Reshaping a minibinder against the sulfur carrier protein ThiS

A phenylalanine stood out at this site, the only aromatic residue in a stretch of aliphatic side chains, prolines and scattered polar groups. It belonged to our target, the sulfur carrier protein ThiS from Thiotrichaceae.

The target sequence: MKRESIFRNLLSIMKVSINNSIKELDNPISVLRALESLGYKNITMLGVAVNQVFIPKDQWADTYLQENDQVDILNPISGG

The starting binder, a helical miniprotein of 93 residues: SSAKLERFKEFLVDEVFGIAARLVEIAKKGGKLKEKQVKVAISEQVDGIAENYHEKFGVSASEVSDEFKKEVKREVEIRLSEKGLFNFKNIDQ

Predicted starting complex, target first:
């Protein structure tokens, strides 16, 4: 029981892949909140896919990430 | 002036095409990429990039008209088709 309580305490944290890098995020978390948590500031220019499915910006707040989701966040390369 | 607007249009087409092409390549691996989803992605990127960069080019918000944006979207769709990245049934007007 003691060893399992450590694991239970970690259930509020999940691992997701963000641009092929494993990140630990709160569980539950929406795409929108994940972008903010990861420090993205100019999110209006981003493209997001979850498990190779495009997620439109108007769905970010209502789309929740799951353990081991593959998230691709695309930012325009040109900055001027 | 119209020269600034043309430079901004070229910038938008290039940047939107770049991110749309990468998004299309990723989403094709999922096996269910539809034309409507690609058009939404293009539209979102045109809107977002234009909002963040128009002032940098000396272009006012009013000059970034719906007609201007439609032309950018059409050019991006044409380029995606020409590069063989996605085939549209109806190119945006």
């Amino acid at each position: 029981m003691k060893r399992e309580s450590i694991f239970r305490n970690l259930l509020s944290i999940m691992k997701v892949s963000i641009n092929n890098s494993i990140k630990e995020l709160d569980n539950p978390i929406s795409v929108l909140r994940a972008l903010e948590s990861l420090g993205y500031k100019n999110i209006t220019m981003l493209g997001v896919a979850v498990n190779q499915v495009f997620i439109p910006k108007d769905q970010w707040a209502d789309t929740y990430l799951q353990e081991n989701d593959q998230v691709d966040i695309l930012n325009p390369i040109s900055g001027g | 002036s119209s020269a600034k607007l043309e430079r901004f249009k070229e910038f938008l087409v290039d940047e939107v095409f770049g991110i749309a092409a990468r998004l299309v390549e990723i989403a094709k691996k999922g096996g269910k990429l539809k034309e409507k989803q690609v058009k939404v992605a293009i539209s979102e990127q045109v809107d977002g990039i234009a909002e963040n960069y128009h002032e940098k080019f000396g272009v006012s918000a009013s000059e970034v008209s719906d007609e201007f944006k439609k032309e950018v979207k059409r050019e991006v769709e044409i380029r995606l088709s020409e590069k063989g990245l996605f085939n549209f049934k109806n190119i945006d007007q």

Every structure and every effect on binding here came from computation, and none from experiment. At the start, the binder's first helix lay along the target's L74 to S78 and reached over to its Q52 and F54. The second helix met the target's F54, P56 and K57, and the region around its M45. Each step altered the current lead, the best design up to that point. Changes always refer to binder positions.

Step 1. The N52Q variant was predicted to bind more weakly than the current lead. In the second helix, the binder's N52 had hydrogen-bonded to the target's T44 while resting against the target's M45. Glutamine kept the methionine contact but lost the hydrogen bond. Its amide sits one carbon farther out, which may have left a polar group at the interface without a partner. We kept the asparagine.

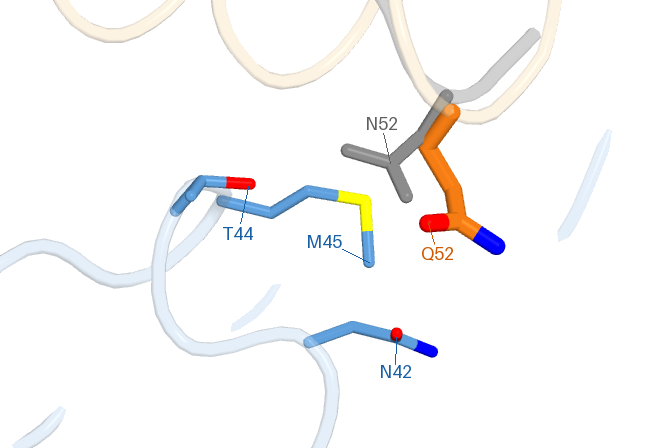
N52Q beside the target's N42, T44 and M45, with the old side chain in gray, the new one in orange and target residues in blue. The close-ups each come from a single predicted structure, whose polar contacts are dashed; the text follows the consensus of the predictions, so the two can differ.

Step 2. With F11V+I26L, the modelled binder held the target far less firmly. Both positions lay in the first helix, where F11 had only grazed the target's S78 and I26 had nestled against the target's Q52, D72 and L74. The variant could not be placed reliably, so there were no new contacts to read. The altered branching at 26 may have spoiled the fit, or losing the ring at 11 may have loosened the binder itself. The pair was dropped.

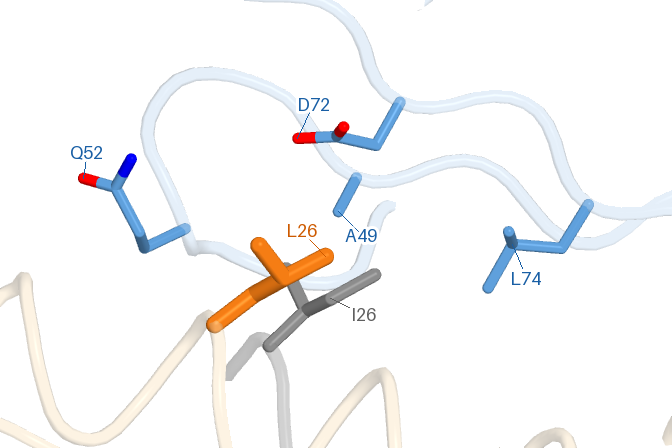
I26L with the target's A49, Q52, D72 and L74.

Step 3. Predicted binding placed E15M+N52L level with the current lead. In the first helix, E15 had hydrogen-bonded to the backbone and side chain of the target's S78, whereas methionine leaned on the target's P76. Leucine at 52 gave up the bond to the target's T44 and lay against its N42 and M45, while the binder's I49 and Y53 lost touch with that methionine. New nonpolar contact may have offset the losses, so these hydrogen bonds did not look indispensable. The lead stayed as it was.

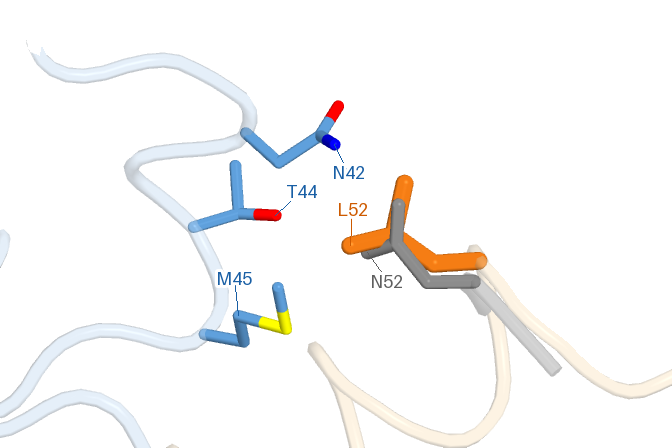
N52L with the target's N42, T44 and M45.

Step 4. Q45F+G48W was expected to give much weaker binding than the current lead. In the second helix, the binder's Q45 had hydrogen-bonded to the backbone of the target's L46, and G48 had sat just within reach of the target's T44, M45 and K57. No dependable complex emerged. Two large rings, one replacing a residue with no side chain, plausibly crowded this face, though either could have been responsible. Neither was kept.

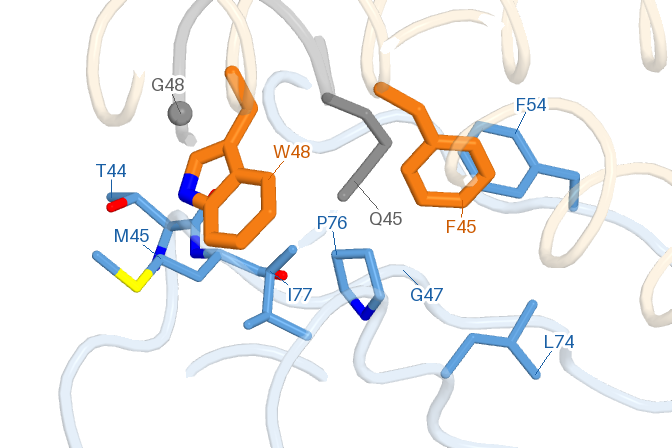
Q45F+G48W among the target's T44, M45, G47, F54, L74, P76 and I77.

Step 5. With A27K+A41I, the predicted hold on the target was far looser. The binder's A27, in the first helix, had just brushed the target's Q52, and A41, in the second, had rested on the target's F54. Again the binding mode was uncertain. Isoleucine might have been too bulky against the ring, or lysine might have brought a charge too near it. We could not separate the two, and both alanines stayed.

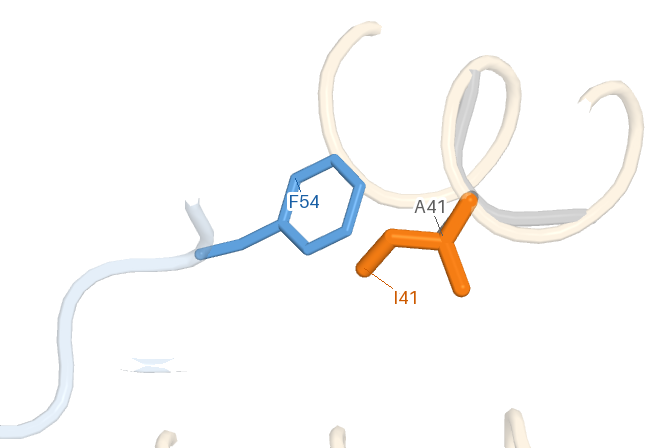
A41I beside the target's F54, with the variant laid onto the earlier design's pose.

Step 6. The calculation put I26Q far below the current lead. The binder's isoleucine had covered the target's L74 and adjoined its Q52 and D72; with glutamine, the model found no convincing arrangement. Since this change came alone, we could pin the result on position 26. An amide might seem a good neighbour for those polar residues, but a compact hydrocarbon against the leucine apparently mattered more. Isoleucine remained.

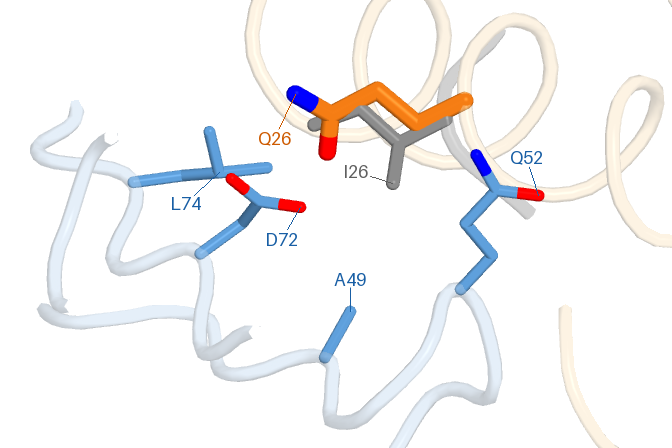
I26Q with the target's A49, Q52, D72 and L74.

Step 7. The E15F variant was predicted to bind far more weakly than the current lead. Phenylalanine could not make the glutamate's hydrogen bonds to the target's S78, and the complex could no longer be modelled with confidence. Methionine had lacked those bonds too, yet was tolerated alongside N52L. The likelier trouble was therefore a broad, rigid ring beside the target's tail, and we left it out.

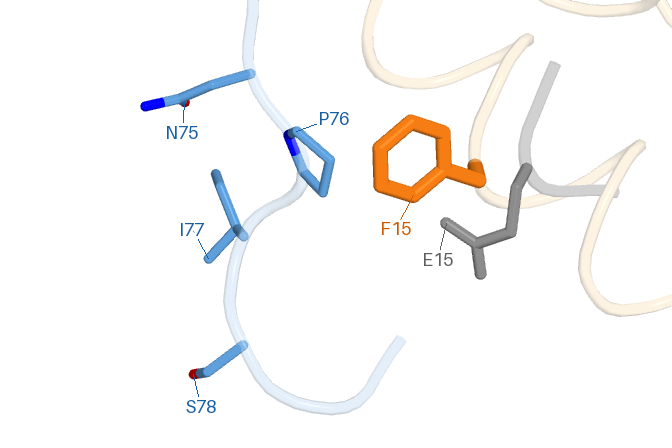
E15F beside the target's N75, P76, I77 and S78.

Step 8. With I19M, the binder held the target more firmly in the model. In the middle of the first helix, isoleucine had lain against the target's L74, N75 and P76, and methionine met the very same residues. The contacts alone did not explain the gain. Perhaps a longer, unbranched and flexible side chain settled more snugly on that nonpolar surface. I19M was carried forward in the new lead.

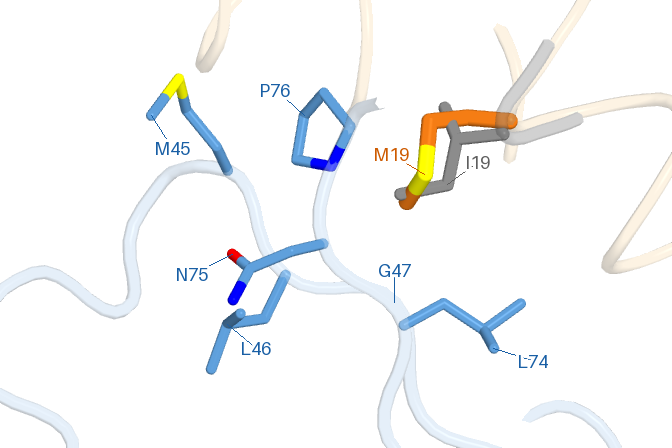
I19M with the target's M45, L46, G47, L74, N75 and P76.

Step 9. Computed binding for I26T+Y53I fell far below that of the current lead. The binder's I26 had been lodged against the target's Q52, D72 and L74, and its Y53, in the second helix, against the target's M45. The variant had no trustworthy placement. Threonine branches like isoleucine but is smaller and polar, so the glutamine result made it a natural suspect, although Y53I may have contributed. Both were discarded.

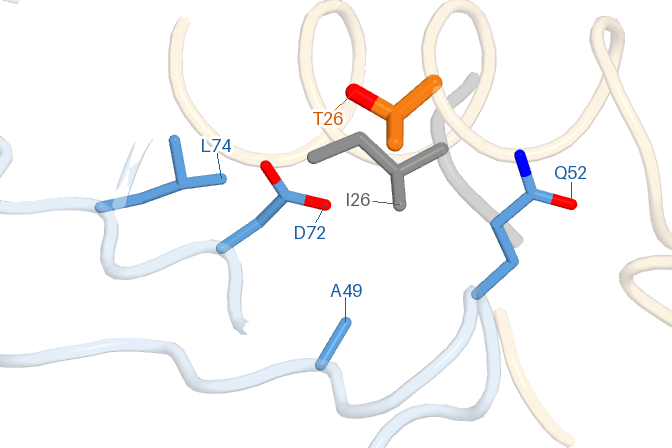
I26T with the target's A49, Q52, D72 and L74.

Step 10. E82K was expected to bind on par with the current lead. This position lay in the binder's third helix, and neither glutamate nor lysine made lasting contact with the target. Reversing a charge away from the interface seemed to matter little, and the lead kept E82.

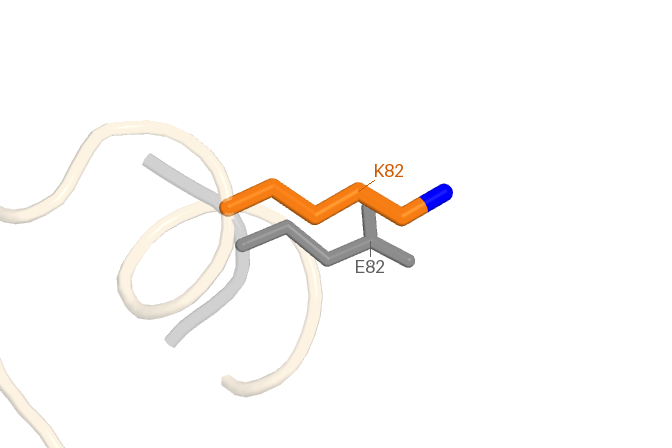
E82K, with no target residue close enough to be drawn.

Step 11. With A27L+Q45M, the binder was predicted to grip the target more firmly. Where alanine had only skimmed the target's Q52, leucine reached the target's V53 and F54. Methionine at binder position 45 gave up the hydrogen bond to the backbone of the target's L46 and came lightly against the target's L74. The binder's L23 also lost a contact with the target's G47. A more hydrophobic face probably suited this nonpolar patch, but neither change could claim the credit alone. Both joined I19M in the lead.

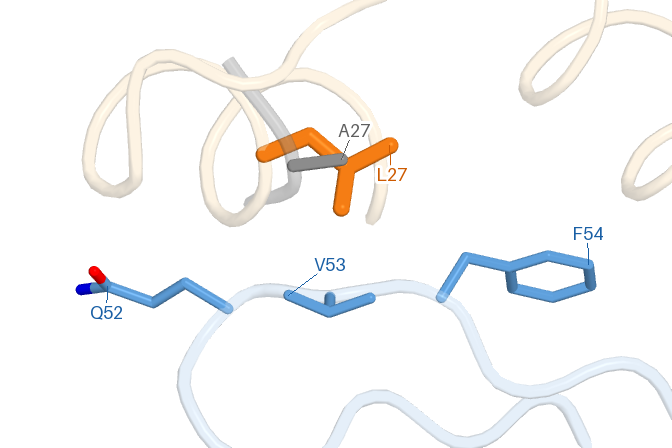
A27L with the target's Q52, V53 and F54.

Step 12. The prediction placed L23F+E44S far below the current lead. In the first helix, L23 had touched the target's F54 and L74, and phenylalanine added the target's G47, V48 and A49. In the second, E44 had lain against the target's P56 and K57, hydrogen-bonding with the lysine; serine lost all that and met the target's F54 instead. The binder's M19 also parted from the target's L74, its I26 left the target's Q52, and its L27 shifted from the target's F54 to Q52. The ring may have displaced its neighbours, or losing the lysine anchor may have done the damage. Neither change survived.

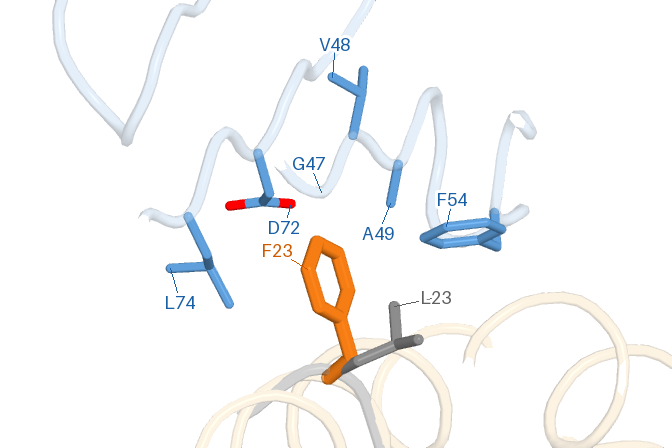
L23F among the target's G47, V48, A49, F54, D72 and L74.

Step 13. The Y53L variant was predicted to bind about as well as the current lead. Leucine rested on the target's M45 as tyrosine had, suggesting that this contact needed neither the ring nor the hydroxyl. Elsewhere, the binder's R22 lost its hydrogen bond to the backbone of the target's N75, with no evident net cost. Tyrosine stayed.

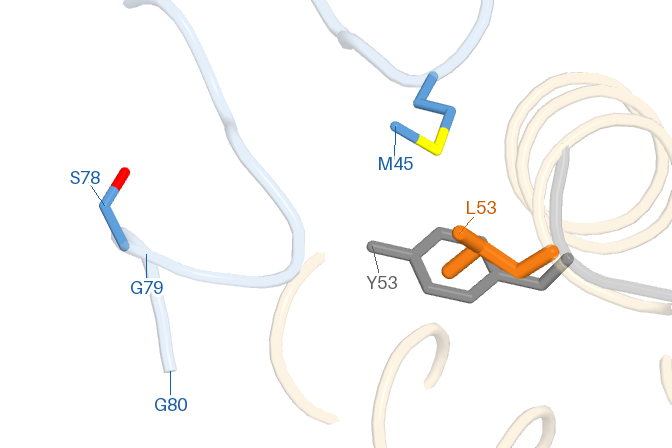
Y53L with the target's M45, S78, G79 and G80.

Step 14. With G18D+S81Q, the modelled binder held the target just as firmly. In the first helix, G18 had made no steady contact, while aspartate touched the target's I77. Position 81, in the third helix, stayed clear of the target either way. A carboxylate has little to offer an isoleucine, which may be why the extra contact brought no visible gain. The lead was unchanged.

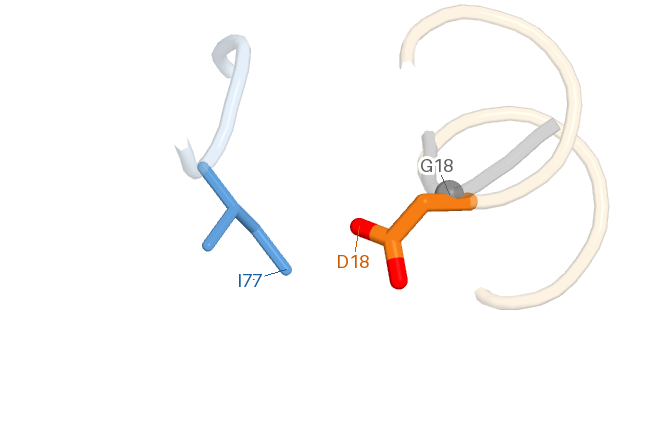
G18D beside the target's I77.

Step 15. Predicted binding put L27N+G30Y far beneath the current lead. Asparagine abandoned the leucine's contacts with the target's V53 and F54 and turned to the target's Q52. Near the end of the first helix, G30 had hydrogen-bonded through its backbone to that same glutamine; tyrosine pressed against it without the bond, and the binder's I26 lost touch with it. Added polarity at 27, bulk at 30, or both may have upset this corner. We kept neither.

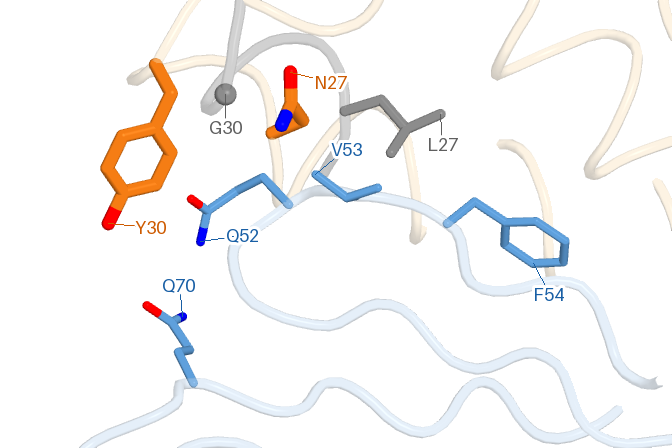
L27N+G30Y with the target's Q52, V53, F54 and Q70.

Step 16. L27V was expected to match the current lead in binding. Valine only grazed the target's Q52 and F54, giving up the leucine's fuller contact with the target's V53 and F54. So that longer reach was apparently not required, which warned us against crediting it for the gain in step 11. Leucine was retained.

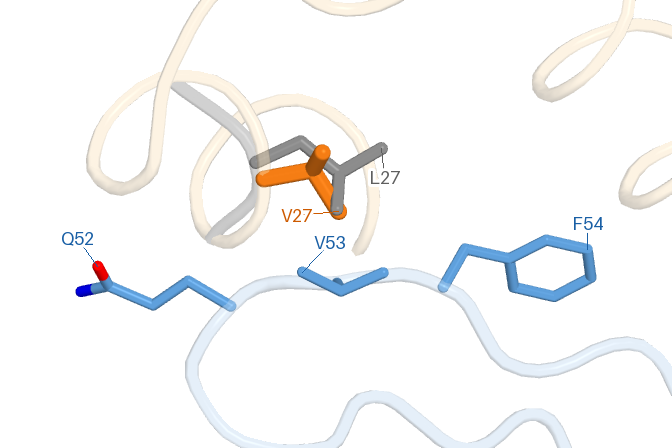
L27V with the target's Q52, V53 and F54.

Step 17. With I26D+Y53V, the computed hold on the target was far weaker. Aspartate lost the isoleucine's contacts and put a negative charge near the target's D72, while valine at 53 scarcely reached the target's M45. The binder's L27 slid from the target's V53 and F54 to its A49 and Q52, and the binder's V40 picked up the target's F54. Charge repulsion and lost nonpolar contact at 26 were plausible causes, though the valine may have shared the blame. The pair was set aside.

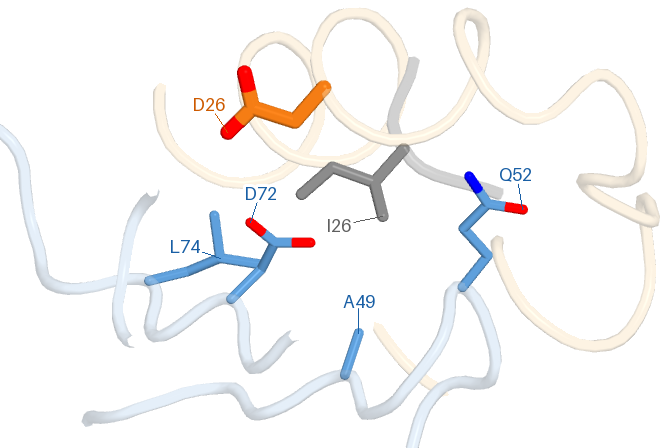
I26D with the target's A49, Q52, D72 and L74.

The best design overall was the lead from step 11, carrying I19M+A27L+Q45M. It was predicted to bind far better than the starting design, and its interface was modelled with confidence.

Its sequence: SSAKLERFKEFLVDEVFGMAARLVEILKKGGKLKEKQVKVAISEMVDGIAENYHEKFGVSASEVSDEFKKEVKREVEIRLSEKGLFNFKNIDQ

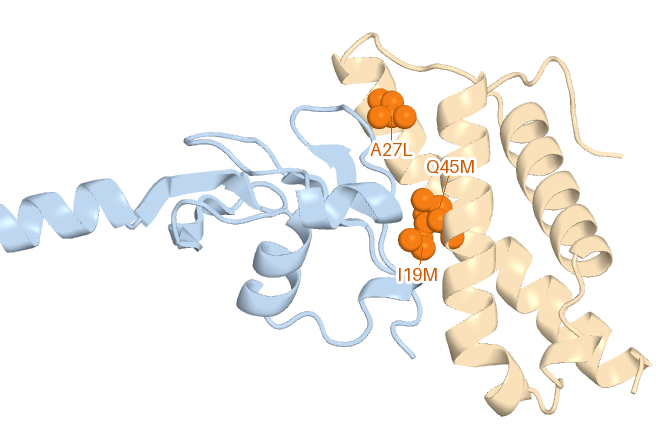
The whole final complex, with the target in pale blue, the binder in pale orange and the side chains that differ from the start as orange spheres.

So what did this target want? The predictions favored a closely fitted hydrophobic face over the target's F54, L74 and P76. On the binder, that meant methionine at 19, leucine at 23, isoleucine at 26, and leucine or valine at 27, with methionine at 45 and alanine at 41. Position 26 looked especially demanding: every variant that replaced it fared far worse, although only glutamine was tried alone. Beside the target's M45, the binder's I49 supplied nonpolar contact, and tyrosine or leucine served at 53.

Around that core, the favored design kept polar links from the binder's E44 to the target's K57, from its G30 backbone to the target's Q52, and from its N52 to the target's T44. The binder's E15 and R22 bonded to the target's backbone at S78 and N75, though those bonds, like the one from N52, could be lost in variants with similar predicted binding.

The predictions argued against phenylalanine at binder position 15, glutamine at 52, and polar or acidic residues at 26. Less directly, since the changes came in pairs, they discouraged aromatic rings at 23, 30, 45 and 48, polar or charged residues at 27, extra bulk at 41 and serine at 44. They favored a snug nonpolar fit over simply touching more of the target.